Designing a nanobody against a NifU N-terminal domain

Our starting design is a nanobody set against the NIF system FeS cluster assembly NifU N-terminal domain-containing protein from the Parcubacteria group.

Target sequence: MDEEIYKENILDHNRNPHNREVLDEYDLRGGGTNPTCGDELELFVKLGEDGKVTHATFLGSGCAISQAGASMLTDKLKGLPGQGMTLAGLKLLAPGDIYSMLGIHISPGRVNCALLAYRALNDGLKNAKA

Starting nanobody: QVQLVETGGGLVQAGGSLRLSCVASGGISNIEVTGWFRQAPGKERDFVAGIDLDKSKIYYQDSVKGRFTISRDNAKNTVYLQMNSLKPEDTAVYYCKAAGKITGNKYEDNSVWGRGTLVTVSS

Predicted structure:
Amino acid sequence: MDEEIYKENILDHNRNPHNREVLDEYDLRGGGTNPTCGDELELFVKLGEDGKVTHATFLGSGCAISQAGASMLTDKLKGLPGQGMTLAGLKLLAPGDIYSMLGIHISPGRVNCALLAYRALNDGLKNAKA
Amino acid sequence: QVQLVETGGGLVQAGGSLRLSCVASGGISNIEVTGWFRQAPGKERDFVAGIDLDKSKIYYQDSVKGRFTISRDNAKNTVYLQMNSLKPEDTAVYYCKAAGKITGNKYEDNSVWGRGTLVTVSS
Repeated sequence: MDEEIYKENILDHNRNPHNREVLDEYDLRGGGTNPTCGDELELFVKLGEDGKVTHATFLGSGCAISQAGASMLTDKLKGLPGQGMTLAGLKLLAPGDIYSMLGIHISPGRVNCALLAYRALNDGLKNAKA
Repeated sequence: QVQLVETGGGLVQAGGSLRLSCVASGGISNIEVTGWFRQAPGKERDFVAGIDLDKSKIYYQDSVKGRFTISRDNAKNTVYLQMNSLKPEDTAVYYCKAAGKITGNKYEDNSVWGRGTLVTVSS
């Protein structure tokens, strides 16, 4: 079952978060707050000289979906070595991409949890200095 | 409300060229970024090239750098992808995607995909 595989992946990311650390040097830093429960998340992104993401990390607290989402989103931004997303690619991400990444049905009551890392990314993109 | 229509796809021999167009219509005044993606059979959509109006910057996937050129004509609300020195591995459905300016900590979808145009590069 496709959704069951995705649920197991979410649990694995929640137990063993990828990229949950401080990033000393970054080009983008953004924060997100879940207005329903007050969960907070910071996202850090470093771009290489070619304009591709080389490092992406997060810190914060939250429910299983928000923490797994941040772990999975930071992996998605980095990609395989040398295959990180470009700044244009970051700006082209949409909520649908996050739902597809998570791979499970997101009820209306869970949207804020699911999109917490995405909102932090958008905050960083909005506040980035030219 | 914004609609994107890709044109210019077709069959071409290796080494040839094609120019794809992405025409935007509808409430288009706040598009900040437009990108080209492609999807080969059995693969995910991959970023190809993008133009970021906010940063006045253009980006390319490494495999197309030097062969493809993204450009725009604001008077025609059109973004182009000039594809030169085409290779069989460039065969894919090509999609354009546009997104509006991020003006808050929003989770609202402010992006739109085009319908796609098929590019086939024969050996």

Every structure and outcome here comes from computer prediction, and none is measured. Numbering runs sequentially along each chain, with no antibody scheme.

The binder's V33, F37, F47 and Y59 cover the target's T86 to L92, a mostly helical stretch. Its E32, D52 and D54 form salt bridges with the target's K91, while CDR3 reaches across to the helix carrying the target's R119 and N122. We compare each mutant with the working design, the best so far. All edits are in the binder.

Q: In CDR2, D52 lies against the target's K91 and pairs with its charge. In CDR3, K97 bridges to the target's D97 and touches L92, hydrogen bonding to its backbone. Is D52→Y/K97→R a predicted gain, loss or neutral change?

A: A large predicted loss, with no reliable bound structure. Tyrosine removes a charge and arginine adds bulk, so either could be responsible.

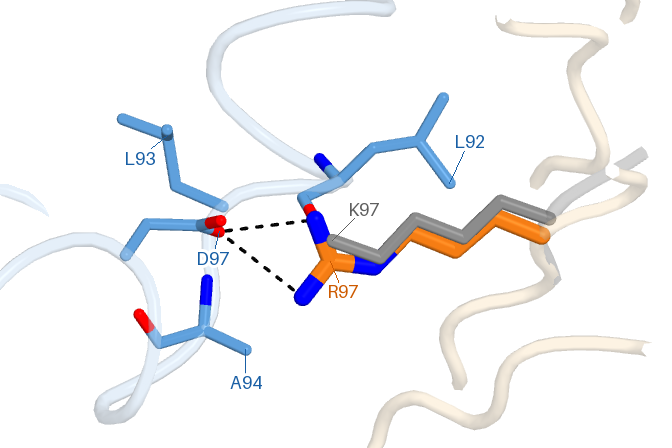
K97→R near the target's L92 and D97, with old side chains gray, new ones orange and target residues blue in all close-ups. These views use one predicted model apiece and draw its polar contacts as dashes; the text goes by what most predictions agree on, which may be fewer bonds.

Q: Judge D52→S alone, again replacing that partner of the target's K91. Does predicted binding drop?

A: Yes, it drops steeply, and the model cannot place the binder with confidence. Both small serine and large tyrosine lack the negative charge, which suggests that the salt bridge matters.

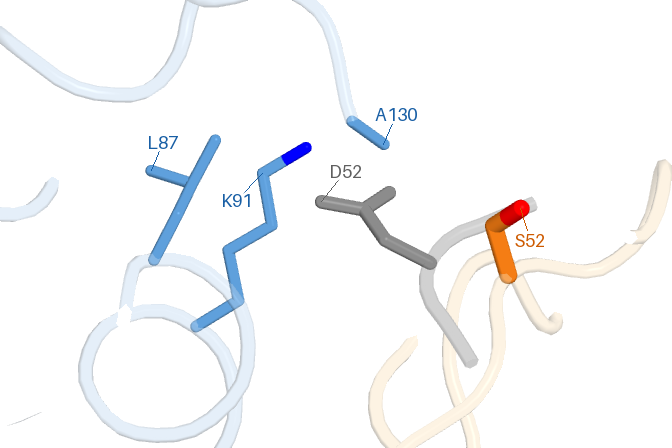
D52→S with the target's L87, K91 and A130.

Q: In CDR3, G104 grazes the target's K126, K106 grazes N122, and Y107 rests on L115 and R119. Would G104→A/K106→R/Y107→N strengthen the modelled grip?

A: Yes, it strengthens predicted binding, and this becomes the working design. A104 sits against the target's D123, R106 brushes L115 and R119, and N107 keeps contact with L115. The binder's Y59 also picks up the target's G51. Alanine may steady the loop, but we cannot divide the credit among these edits.

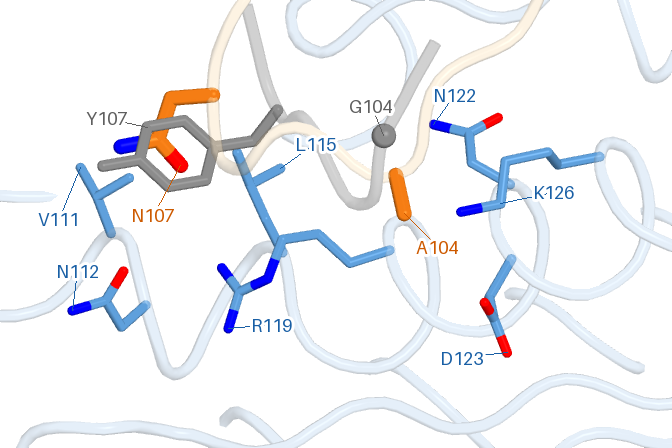
Y107→N and G104→A near the target's L115, R119, D123 and K126.

Q: D54 in CDR2 forms another salt bridge with the target's K91. Should D54→R be considered a gain in predicted binding?

A: Yes, it gains, and we carry R54 forward. The arginine finds no lasting partner, and the binder's K55 now sits near the target's K91, positive beside positive. These contacts do not explain the gain, though they show that this salt bridge is dispensable in the model.

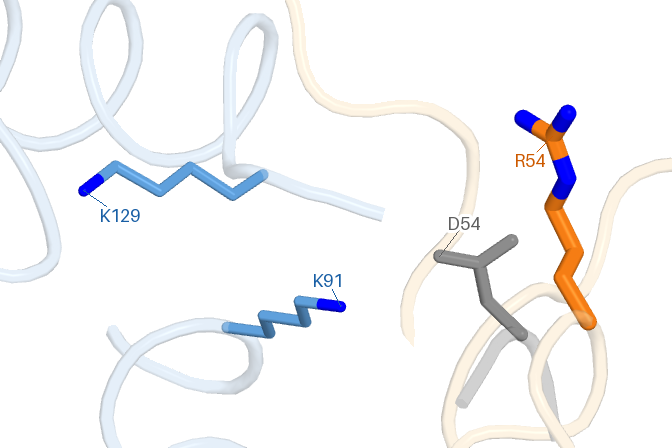
D54→R with the target's K91 and K129.

Q: Y59 in CDR2 covers the target's G51 and T86 to A88. K97 holds the target's L92 and D97, and A99 in CDR3 skims K91 and L92. Would Y59→F/K97→R/A99→F change predicted binding?

A: Yes, it is predicted to bind far more weakly, with no trustworthy placement. Arginine at 97 now features in two large losses, but never alone. The missing hydroxyl at 59 or crowding at 99 could also contribute.

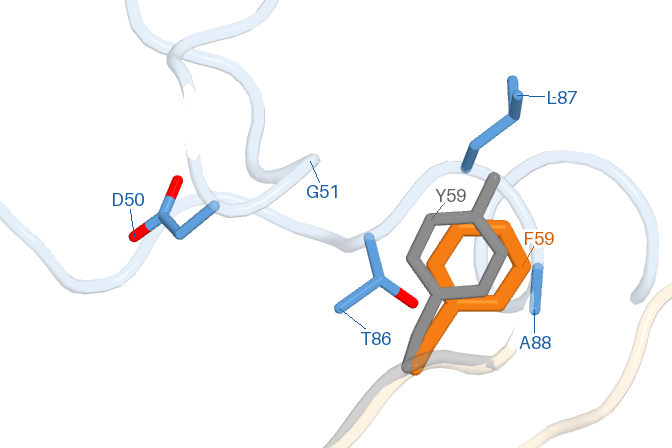
Y59→F near the target's G51 and T86 to A88, with the mutant laid onto the earlier design's pose.

Q: Suppose we are deciding whether to order N30→S, at a CDR1 position with no stable target contact. Is it predicted to bind better or worse?

A: Neither, it is about the same. Serine also stays clear of the target, presumably why the swap matters little. We keep N30.

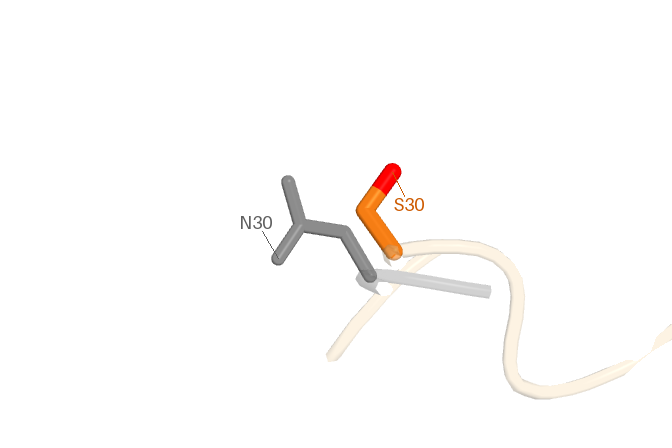
N30→S, with no target residue close enough to draw.

Q: V33 in CDR1 nestles against the target's A88, K91 and L92, and K97 links to the target's L92 and D97. How would you label V33→L/K97→F: predicted gain, loss or neutral?

A: A large predicted loss, leaving no credible complex. Phenylalanine can supply neither lysine's salt bridge nor its side-chain hydrogen bond, and leucine may overfill valine's space. Their effects cannot be separated here.

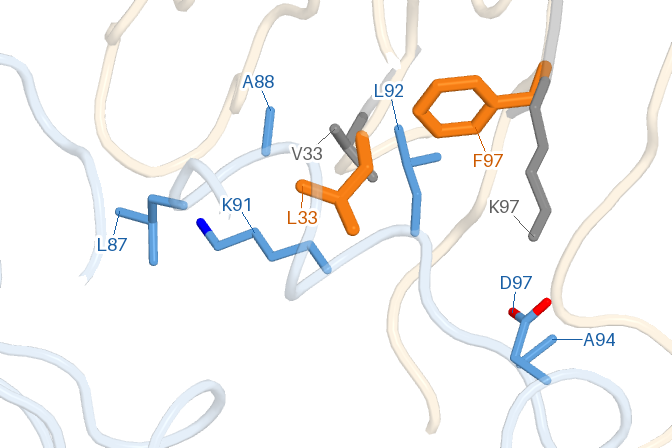
V33→L and K97→F near the target's A88, K91, L92 and D97, with the mutant laid onto the earlier design's pose.

Q: G50 in CDR2 just reaches the target's A88, Y59 covers G51 and T86 to A88, and S111 in CDR3 grazes A94. Does predicted binding drop with G50→Q/Y59→T/S111→G?

A: Yes, sharply, and the binding position becomes uncertain. Glutamine may crowd the helix, threonine gives up a broad aromatic surface, and glycine may loosen CDR3. Any of these could contribute.

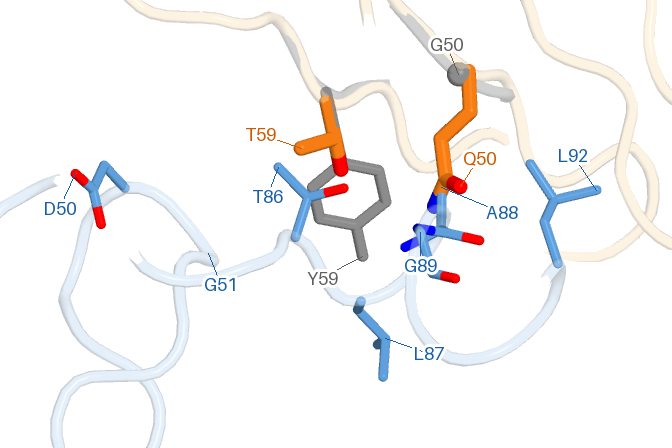
Y59→T and G50→Q near the target's G51 and T86 to A88, with the mutant laid onto the earlier design's pose.

Q: I28 in CDR1 has no regular contact with the target. Would I28→T tighten the predicted grip?

A: No, predicted binding stays roughly where it was. Threonine makes no lasting contact either, so the working design stands.

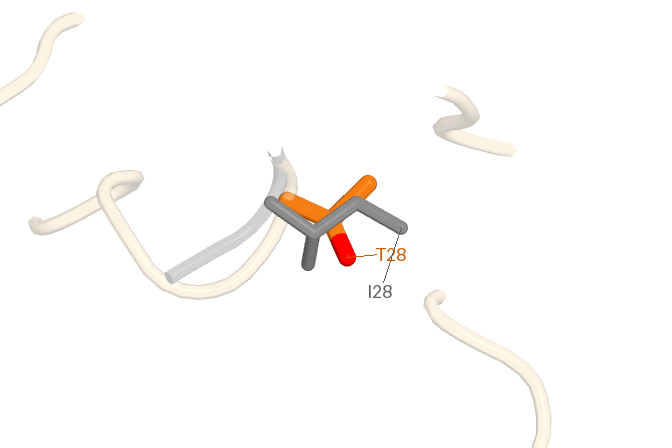
I28→T, with no target residue near enough to show.

Q: I51 in CDR2 brushes the target's A88, A104 rests on D123, and S111 grazes A94. Does I51→F/A104→D/S111→T count as a predicted gain?

A: No, the prediction is neutral, and we keep none of these edits. F51 has no stable contact, D104 only skims the target's K126, and T111 settles on A94. The binder's I102 gains the target's L125, and its N105 gains N122 and D123, while its N107 loses V111, N112 and L115. These exchanges may roughly cancel.

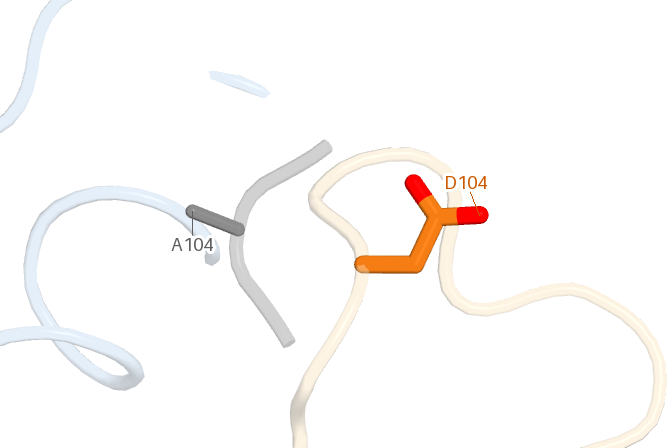
A104→D, with the old binder laid onto the new pose and no target residue close enough to draw.

Q: Start again from A104, lying against the target's D123. Would A104→G make any difference to predicted binding?

A: Yes, it is far weaker in the model, which finds no convincing arrangement. Aspartate was tolerated here alongside other edits, so the problem may be glycine's flexibility more than the lost contact. The starting design had glycine too, so its cost probably depends on the surrounding sequence.

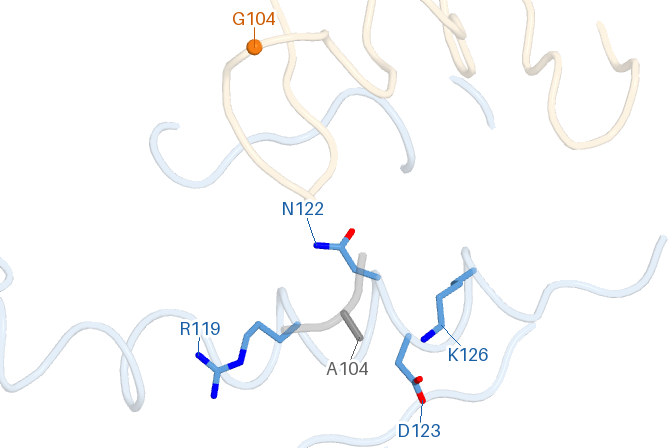
A104→G near the target's N122, D123 and K126, with the mutant laid onto the earlier design's pose.

Q: L53 in CDR2 has no consistent target contact, and D109 in CDR3 leans on the target's P95. If we ordered L53→F/D109→E, should we expect better or worse binding?

A: Worse, as predicted binding falls a long way. F53 stays off the target, E109 hydrogen bonds to the backbone of the target's G96, and the binder's R106 gains a hydrogen bond to the target's Y118. The contacts do not account for the loss, and added hydrogen bonds evidently guarantee nothing.

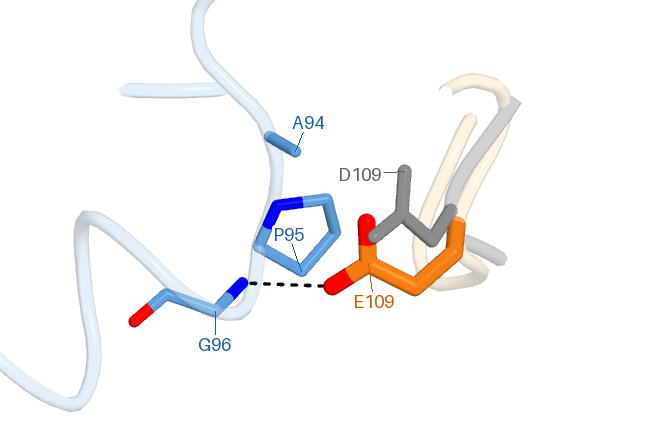
D109→E with the target's A94, P95 and G96.

Q: I28 sits away from the interface, and S111 only grazes the target's A94. Is I28→T/S111→M a gain, a loss or neutral in the prediction?

A: A predicted gain, and both edits enter the working design. T28 stays out of contact, while M111 spreads over the target's L92, L93 and A94. The binder's N105 now hydrogen bonds to the target's R119, and its R106 to the backbone of L90 and K91. Its K55 leaves the target's K91, though its I102 and N107 give up contacts with N122 and V111. Since I28→T alone was neutral, methionine is the likely cause, its long nonpolar chain covering surface that serine and threonine cannot reach.

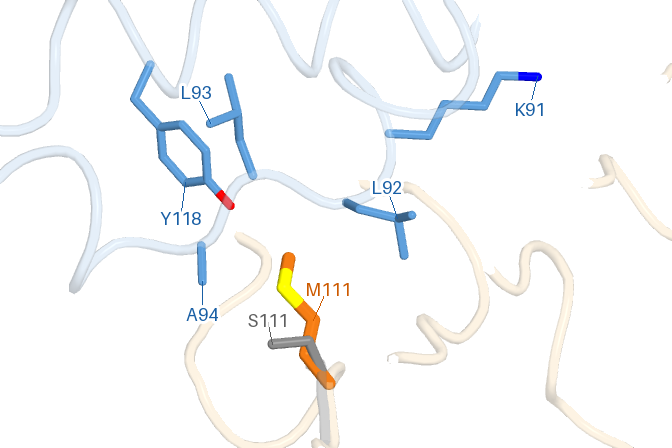
S111→M with the target's L92, L93 and A94.

Q: A99 skims the target's K91 and L92. R106 now hydrogen bonds to the target's Y118, N122 and the backbone of L90, K91 and L93. E108, also in CDR3, touches the target's P95 and bonds to the G96 backbone. Does A99→L/R106→S/E108→L lower predicted binding?

A: Yes, greatly, and no dependable complex emerges. Serine is too short to reproduce arginine's network, leucine at 108 has no side-chain hydrogen bond to offer, and leucine at 99 may crowd the helix. We cannot single out one cause.

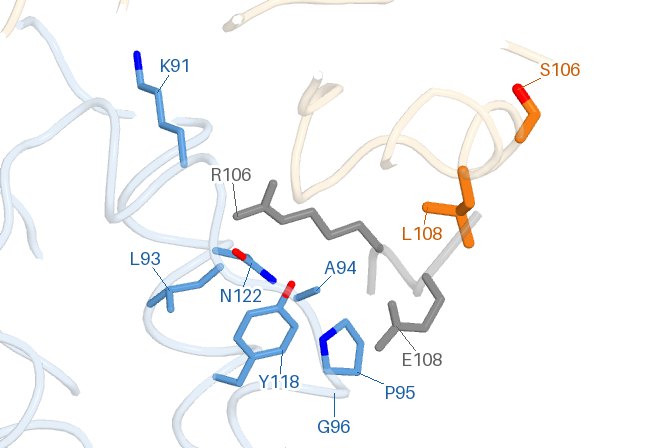
R106→S and E108→L near the target's K91, G96, Y118 and N122, with the mutant laid onto the earlier design's pose.

Q: G50 makes only light contact with the target's A88. Would G50→A strengthen the modelled grip?

A: No, it weakens the predicted grip severely, leaving the binder without a well-defined position. One methyl group is enough, consistent with the loss in the mutant containing Q50. There may be no room for a side chain, or the backbone may need glycine.

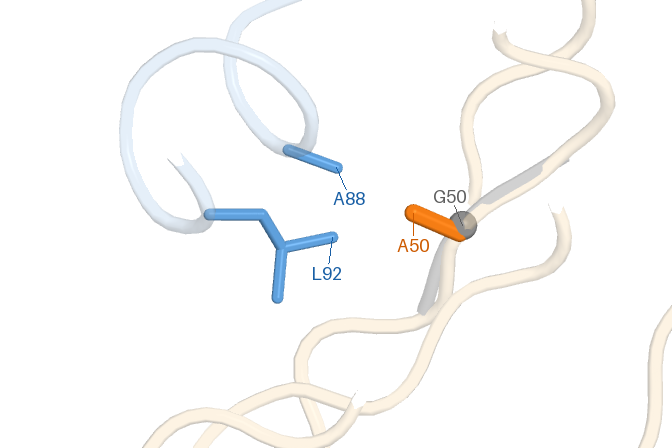
G50→A near the target's A88 and L92, with the mutant laid onto the earlier design's pose.

The best design overall carries I28→T/D54→R/G104→A/K106→R/Y107→N/S111→M. It is predicted to bind far better than the start, with a confidently modelled interface.

Final nanobody: QVQLVETGGGLVQAGGSLRLSCVASGGTSNIEVTGWFRQAPGKERDFVAGIDLRKSKIYYQDSVKGRFTISRDNAKNTVYLQMNSLKPEDTAVYYCKAAGKITANRNEDNMVWGRGTLVTVSS

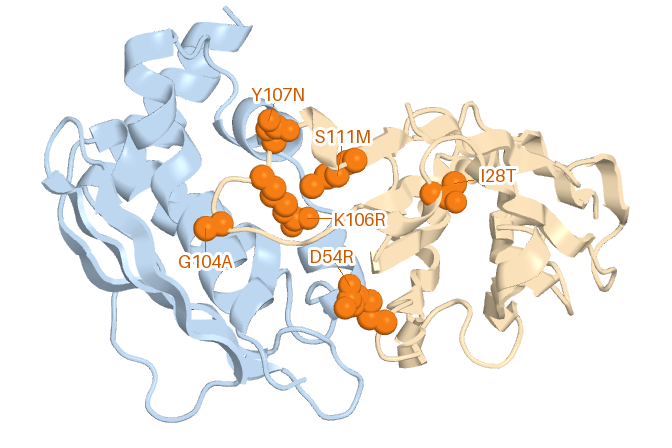
The whole final complex, with the target pale blue, the binder pale orange and side chains that differ from the start as orange spheres.

So what does this target want? The predictions favor nonpolar and aromatic cover over its T86 to L92, supplied by the binder's V33, F37, F47 and Y59, with methionine at 111 extending that cover to the target's A94. They favor an acid at binder position 52 facing the target's K91, but do not need one at 54. Lysine at 97, facing the target's D97, is worth keeping, although its replacements were never tested alone.

In CDR3, the favored design has alanine at 104 against the target's D123, a long hydrogen-bonding arginine at 106 between the target's K91 and N122, and glutamate at 108 beside its G96. Binder positions 28 and 30 tolerate the small polar residues tried. The predictions argue against adding a side chain at 50, removing the charge at 52 or returning to glycine at 104 in this loop, and they suggest caution with extra bulk at 33 and 99 and with the L53→F/D109→E pair.